# Recognition of Hfq by an antibody Fv

A surface that mixes exposed hydrophobic groups with charges of both signs poses a double problem: a partner must cover the nonpolar patches while compensating the charges it shields from water. Such a site was presented to an antibody Fv by the RNA-binding protein Hfq, from the Terrabacteria group. Every structure and effect reported here was computed, not measured.

Target sequence: MKASYNIQDHFLNQLRKEMVPTTVFLVSGFQIRGVIKSFDNFTVIVESEGRQQLIYKHAISTFSPARNVTLYEPDAVEVTEG

Starting Fv: VH: EVQLQESGAELMKPGASVKISCKATGYSYTNIFSEWIKQRPGHSLEWIGEIFLNKGYTYYNEKVKGKVTFTADASSNTAYMQLSSLTSEDSAVYYCARKFFGKSYWGQGTTLTVSS VL: DIELTQSPATLSVTPGDSVSLSCRASQSVSINLHWYQQKSHESPRLLIKYRNRLQSGIPSRFSGSGSGTDFTLSINSVETEDFGVYFCQQTNEKPITFGGGTKLDIK

Residues were numbered sequentially along each chain. In the starting model, the heavy chain covered target Pro21 and Val35, paired with target Arg33, and met the target loop containing Glu49 and Gly50. The light chain lay against target Gly29, Phe30 and Gln31. Each candidate was made from, and compared with, the best design so far, called the parent sequence.

## Around target Phe30, Arg33 and Pro21

When the binder underwent heavy-chain Asn31Asp and light-chain Arg53Leu, its complex was predicted to form far less readily. Heavy-chain Asn31 had only grazed target Met19, Val35, Lys37 and Glu47, while light-chain Arg53 had rested on target Phe30. The candidate yielded no reliable pose. A new carboxylate near target Glu47 may have been repelled, but the two replacements could not be judged separately.

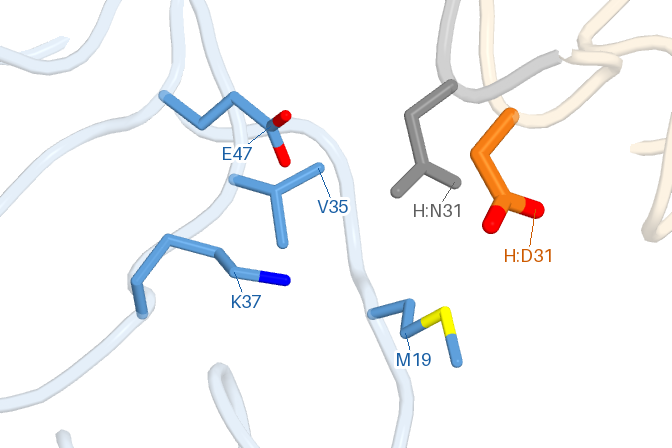
Heavy-chain Asn31Asp laid onto the parent pose near target Met19, Val35, Lys37 and Glu47, with the old side chain gray, the new one orange and target residues blue. Throughout, dashed lines are the polar contacts of just the one model drawn; the discussion ignores those that don't recur across predictions.

The binder was changed by heavy-chain Glu50Asp and Lys99Arg, and what followed for predicted binding was impairment. Heavy-chain Glu50 had formed a salt bridge with target Arg33, whereas aspartate made no lasting contact. Arginine lay against target Glu49 as lysine had. The likelier cause was therefore the acid, now one methylene shorter and apparently out of reach of its partner, although this replacement was not tested alone.

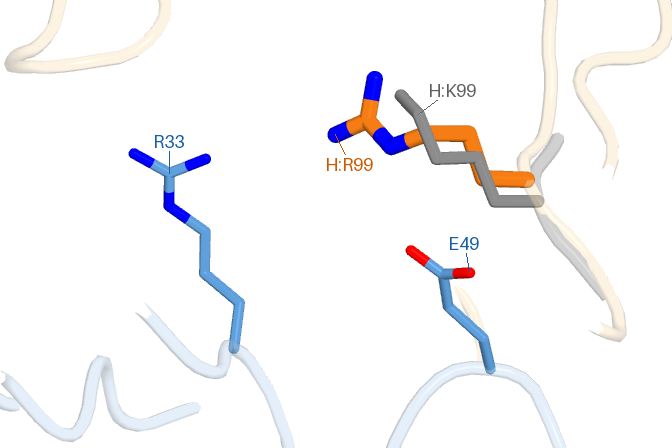
Heavy-chain Lys99Arg with target Arg33 and Glu49.

For light-chain Ile31Pro, predicted binding was higher, and this candidate became the parent sequence. Both residues, in CDR-L1, sat against target Gly29 and Phe30, so the contacts did not explain the gain. Proline may have stiffened the loop while still offering a nonpolar face to the aromatic ring.

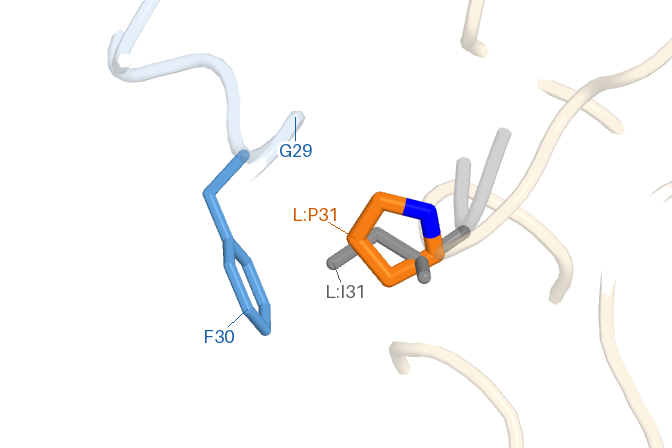
Light-chain Ile31Pro with target Gly29 and Phe30.

Binding after heavy-chain Phe52Tyr and Tyr57Arg was predicted to be much weaker. The two original CDR-H2 rings had shared target Pro21, with the phenylalanine also touching target Val35 and the tyrosine target Arg67. The candidate could not be placed with confidence. A hydroxyl in a nonpolar patch, or a positive charge beside target Arg67, could each have been costly.

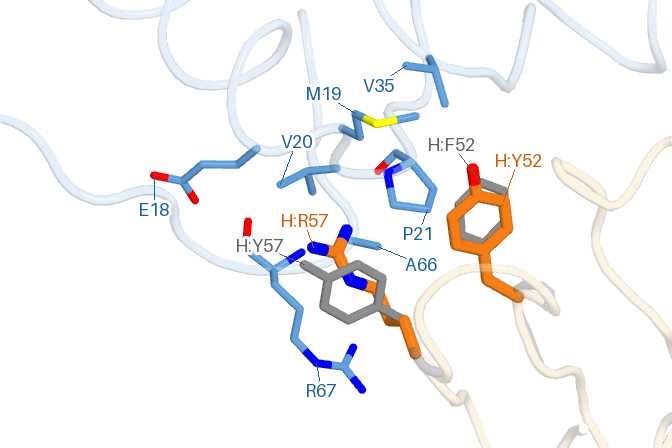
Heavy-chain Phe52Tyr and Tyr57Arg laid onto the parent pose, with target residues including Pro21, Val35 and Arg67.

## The target's Glu49 loop and the light-chain flank

With heavy-chain Gly102Ala, the candidate ranked below the parent sequence in predicted binding. Glycine and alanine alike made only glancing contact with target Glu49 and Arg51, leaving no evident cause. CDR-H3 may have needed a backbone conformation that glycine adopts more easily.

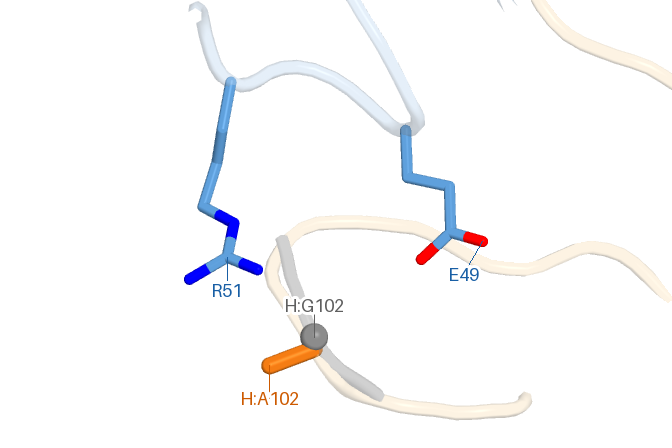
Heavy-chain Gly102Ala with target Glu49 and Arg51.

When the binder underwent heavy-chain Tyr29Gly and Lys99Arg, its complex was expected to form about as readily, and the parent sequence was kept. The tyrosine had hydrogen-bonded to target Glu47 and lain against it and target Gly50. Glycine made no persistent contact, and arginine again touched target Glu49. Meanwhile, heavy-chain Tyr27, Asn31 and Ile32 gained contacts with target Gly50, Glu47 and Glu49, respectively, suggesting that neighbors in CDR-H1 made up for the missing ring.

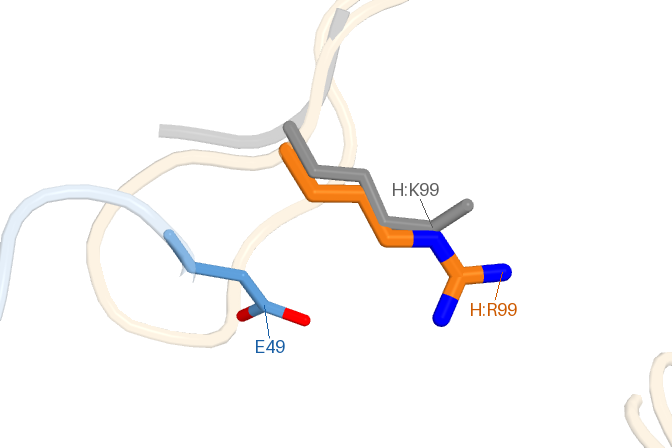
Heavy-chain Lys99Arg with target Glu49.

The replacement light-chain Tyr50Leu had essentially no net effect on modelled binding and was not carried forward. Leucine covered target Phe30 as tyrosine had, so an aromatic ring seemed unnecessary at this CDR-L2 position. Light-chain Asn32 lost a hydrogen bond to the backbone of target Gly29, and light-chain Arg53 lost contact with target Phe30, without an evident overall penalty.

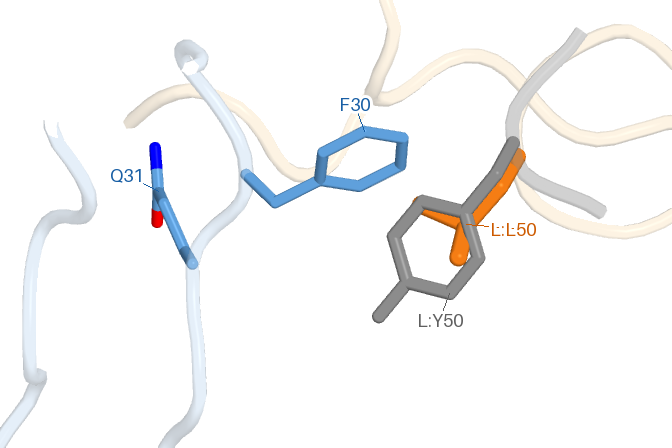
Light-chain Tyr50Leu with target Phe30 and Gln31.

For heavy-chain Lys99Tyr, computed binding was lower. Tyrosine still touched target Glu49, and heavy-chain Glu35 even gained a salt bridge to target Arg33, so the contacts alone did not account for the decline. Removing a positive charge beside target Glu49 may have cost electrostatic attraction.

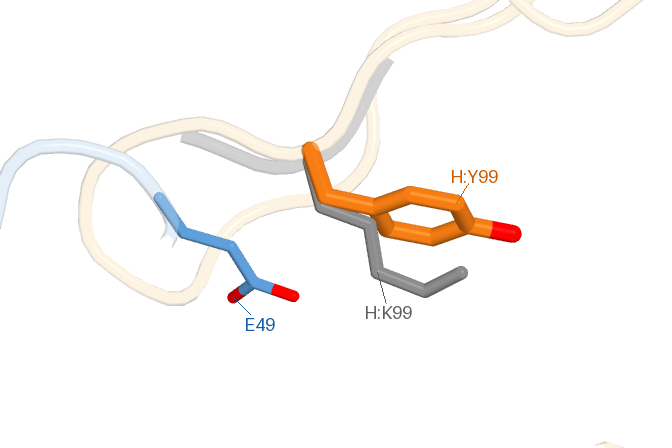
Heavy-chain Lys99Tyr with target Glu49.

## The faces of CDR-H1 and CDR-H2

Binding after heavy-chain Tyr29His was predicted to be stronger, and the replacement joined light-chain Pro31 in the parent sequence. Histidine kept the contact with target Gly50 but gave up the tyrosine's hydrogen bond and packing with target Glu47. Heavy-chain Asn31 now met target Glu47, heavy-chain Ile32 met target Glu49, and the backbone of heavy-chain Gly102 hydrogen-bonded to that same Glu49. The smaller ring plausibly let its neighbors approach while retaining a contact of its own, which glycine had not done.

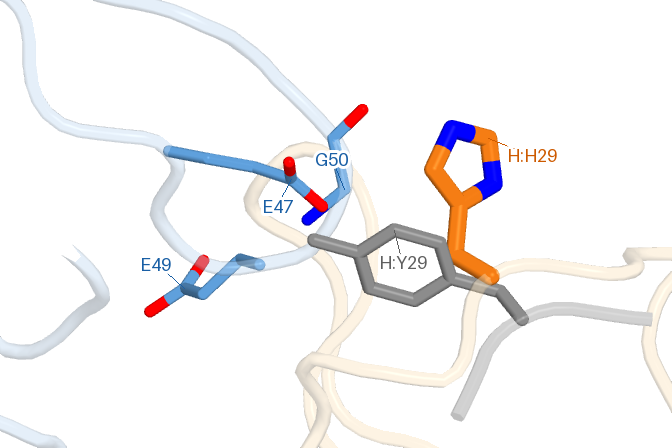
Heavy-chain Tyr29His with target Glu47, Glu49 and Gly50.

With heavy-chain Ile32Ala, the candidate fell below the new parent sequence as a predicted binder. Alanine did not maintain the isoleucine's contact with target Glu49, and heavy-chain Asn31 lost both its packing and its hydrogen bond with target Glu47. The bulk of isoleucine thus appeared to support the adjoining part of the loop as well.

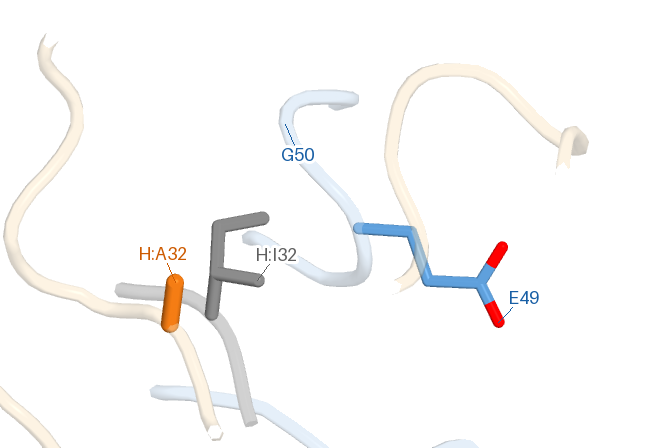
Heavy-chain Ile32Ala with target Glu49 and Gly50.

After heavy-chain Ile32Val and Phe52Leu, the complex was predicted to form far less readily. Isoleucine had touched target Glu49, and phenylalanine had spanned target Pro21 and Val35. No dependable arrangement emerged for the candidate. Both replacements preserved hydrophobicity while reducing size, suggesting that shape and reach mattered at one or both positions.

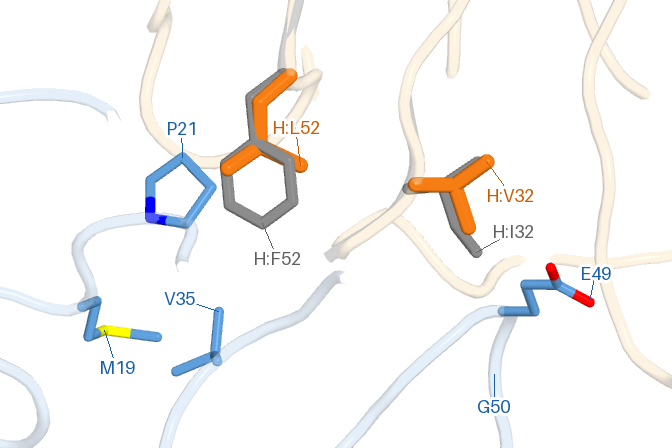
Heavy-chain Ile32Val and Phe52Leu laid onto the parent pose, with target Met19, Pro21, Val35, Glu49 and Gly50.

The binder was changed by heavy-chain Glu50Val, and the predicted result was severe impairment of binding. Valine could not replace the glutamate's salt bridge to target Arg33, and the placement of the Fv became uncertain. This single replacement isolated the position's importance and, together with the earlier aspartate candidate, suggested a need for both negative charge and length.

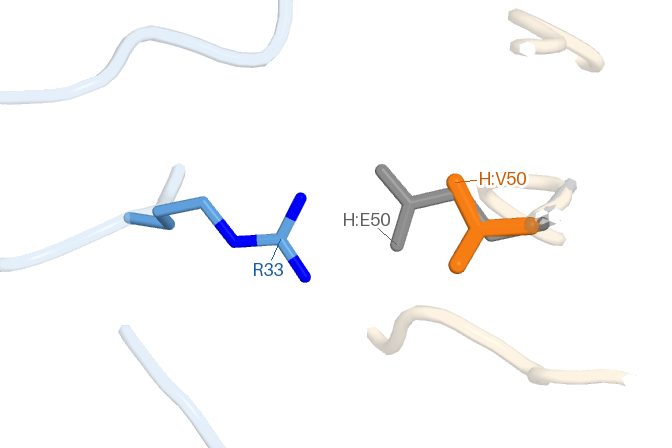
Heavy-chain Glu50Val laid onto the parent pose beside target Arg33.

For heavy-chain Ile32Thr, modelled binding was lower. Threonine shares the β-branching of isoleucine but is smaller and more polar, and like alanine it lost steady contact with target Glu49. A hydroxyl was apparently no substitute for a longer hydrocarbon, even next to an acid.

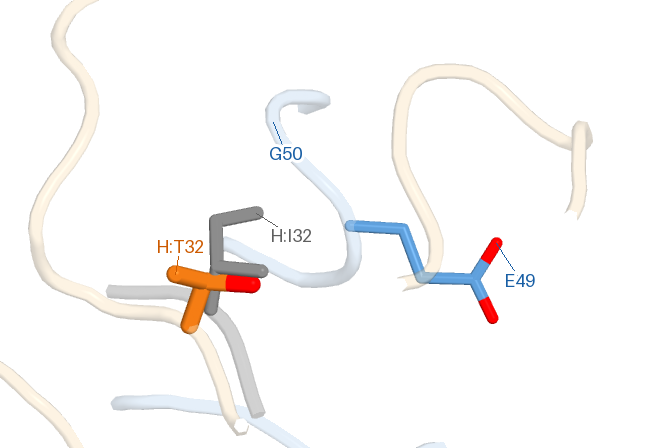
Heavy-chain Ile32Thr with target Glu49 and Gly50.

## The phenylalanines of CDR-H2 and CDR-H3

Binding after heavy-chain Phe52Leu and Phe101Tyr was computed to be much weaker. Heavy-chain Phe52 had covered target Pro21 and Val35. Heavy-chain Phe101 had lain against target Gly50 and Arg51 and shared a backbone-to-backbone hydrogen bond with target Glu49. As with every candidate that altered heavy-chain Phe52, no trustworthy pose was found. That recurrence cast suspicion on the position, although it was never changed alone.

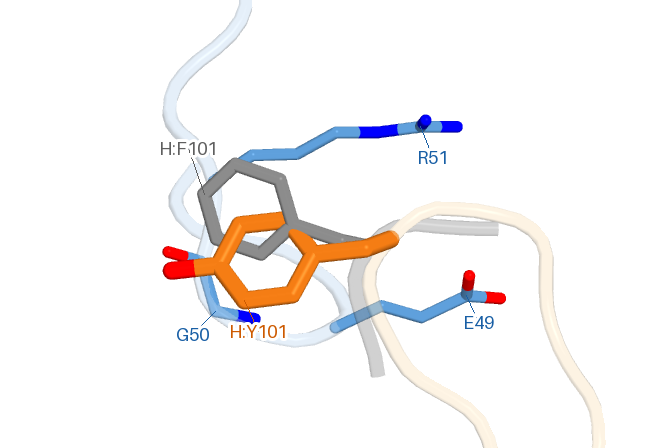
Heavy-chain Phe101Tyr laid onto the parent pose, with target Glu49, Gly50 and Arg51.

With heavy-chain Phe100Tyr and Phe101Gln, the candidate ranked above the parent sequence in predicted binding, and both replacements were kept. Tyrosine rested on target Gly50 as phenylalanine had. Glutamine preserved the backbone hydrogen bond with target Glu49 but gave up the packing against target Gly50 and Arg51. No new contact explained the gain, and neither replacement could be credited separately. More polar side chains may simply have suited this charged stretch of the target.

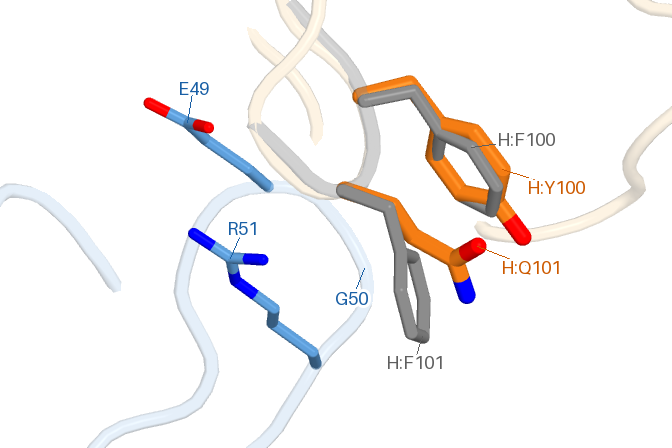
Heavy-chain Phe100Tyr and Phe101Gln with target Glu49, Gly50 and Arg51.

## The interface as a whole

The best design combined light-chain Ile31Pro with heavy-chain Tyr29His, Phe100Tyr and Phe101Gln. Its interface was modelled with confidence, and its predicted binding was far better than that of the starting Fv.

Final Fv: VH: EVQLQESGAELMKPGASVKISCKATGYSHTNIFSEWIKQRPGHSLEWIGEIFLNKGYTYYNEKVKGKVTFTADASSNTAYMQLSSLTSEDSAVYYCARKYQGKSYWGQGTTLTVSS VL: DIELTQSPATLSVTPGDSVSLSCRASQSVSPNLHWYQQKSHESPRLLIKYRNRLQSGIPSRFSGSGSGTDFTLSINSVETEDFGVYFCQQTNEKPITFGGGTKLDIK

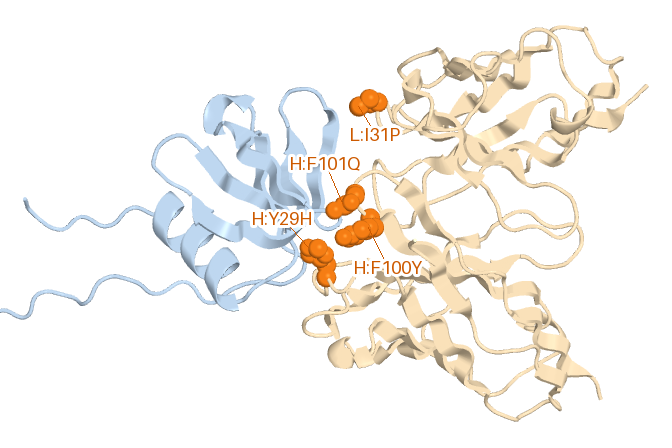
The whole final complex, with the target pale blue, the binder pale orange and side chains that differ from the start as orange spheres.

The predictions favored a glutamate at heavy-chain position 50, long enough to pair with target Arg33. They also favored keeping heavy-chain Phe52 and Tyr57 over target Pro21, although that evidence came only from paired replacements.

Along target Glu47 to Gly50, the preferred heavy chain offered a compact histidine at position 29, a full-sized isoleucine at 32, a positive charge at 99, tyrosine and glutamine together at 100 and 101, and glycine at 102. Target Glu49 was held by packing and backbone hydrogen bonds. At target Phe30, the predictions favored proline at light-chain position 31 and accepted either tyrosine or leucine at light-chain position 50.

The heavy-chain changes to avoid, by these predictions, were shortening or neutralizing Glu50, trimming Ile32, exchanging Lys99 for tyrosine and adding a methyl group at Gly102. Disturbing the CDR-H2 rings was also disfavored, as was combining heavy-chain Asp31 with light-chain Leu53.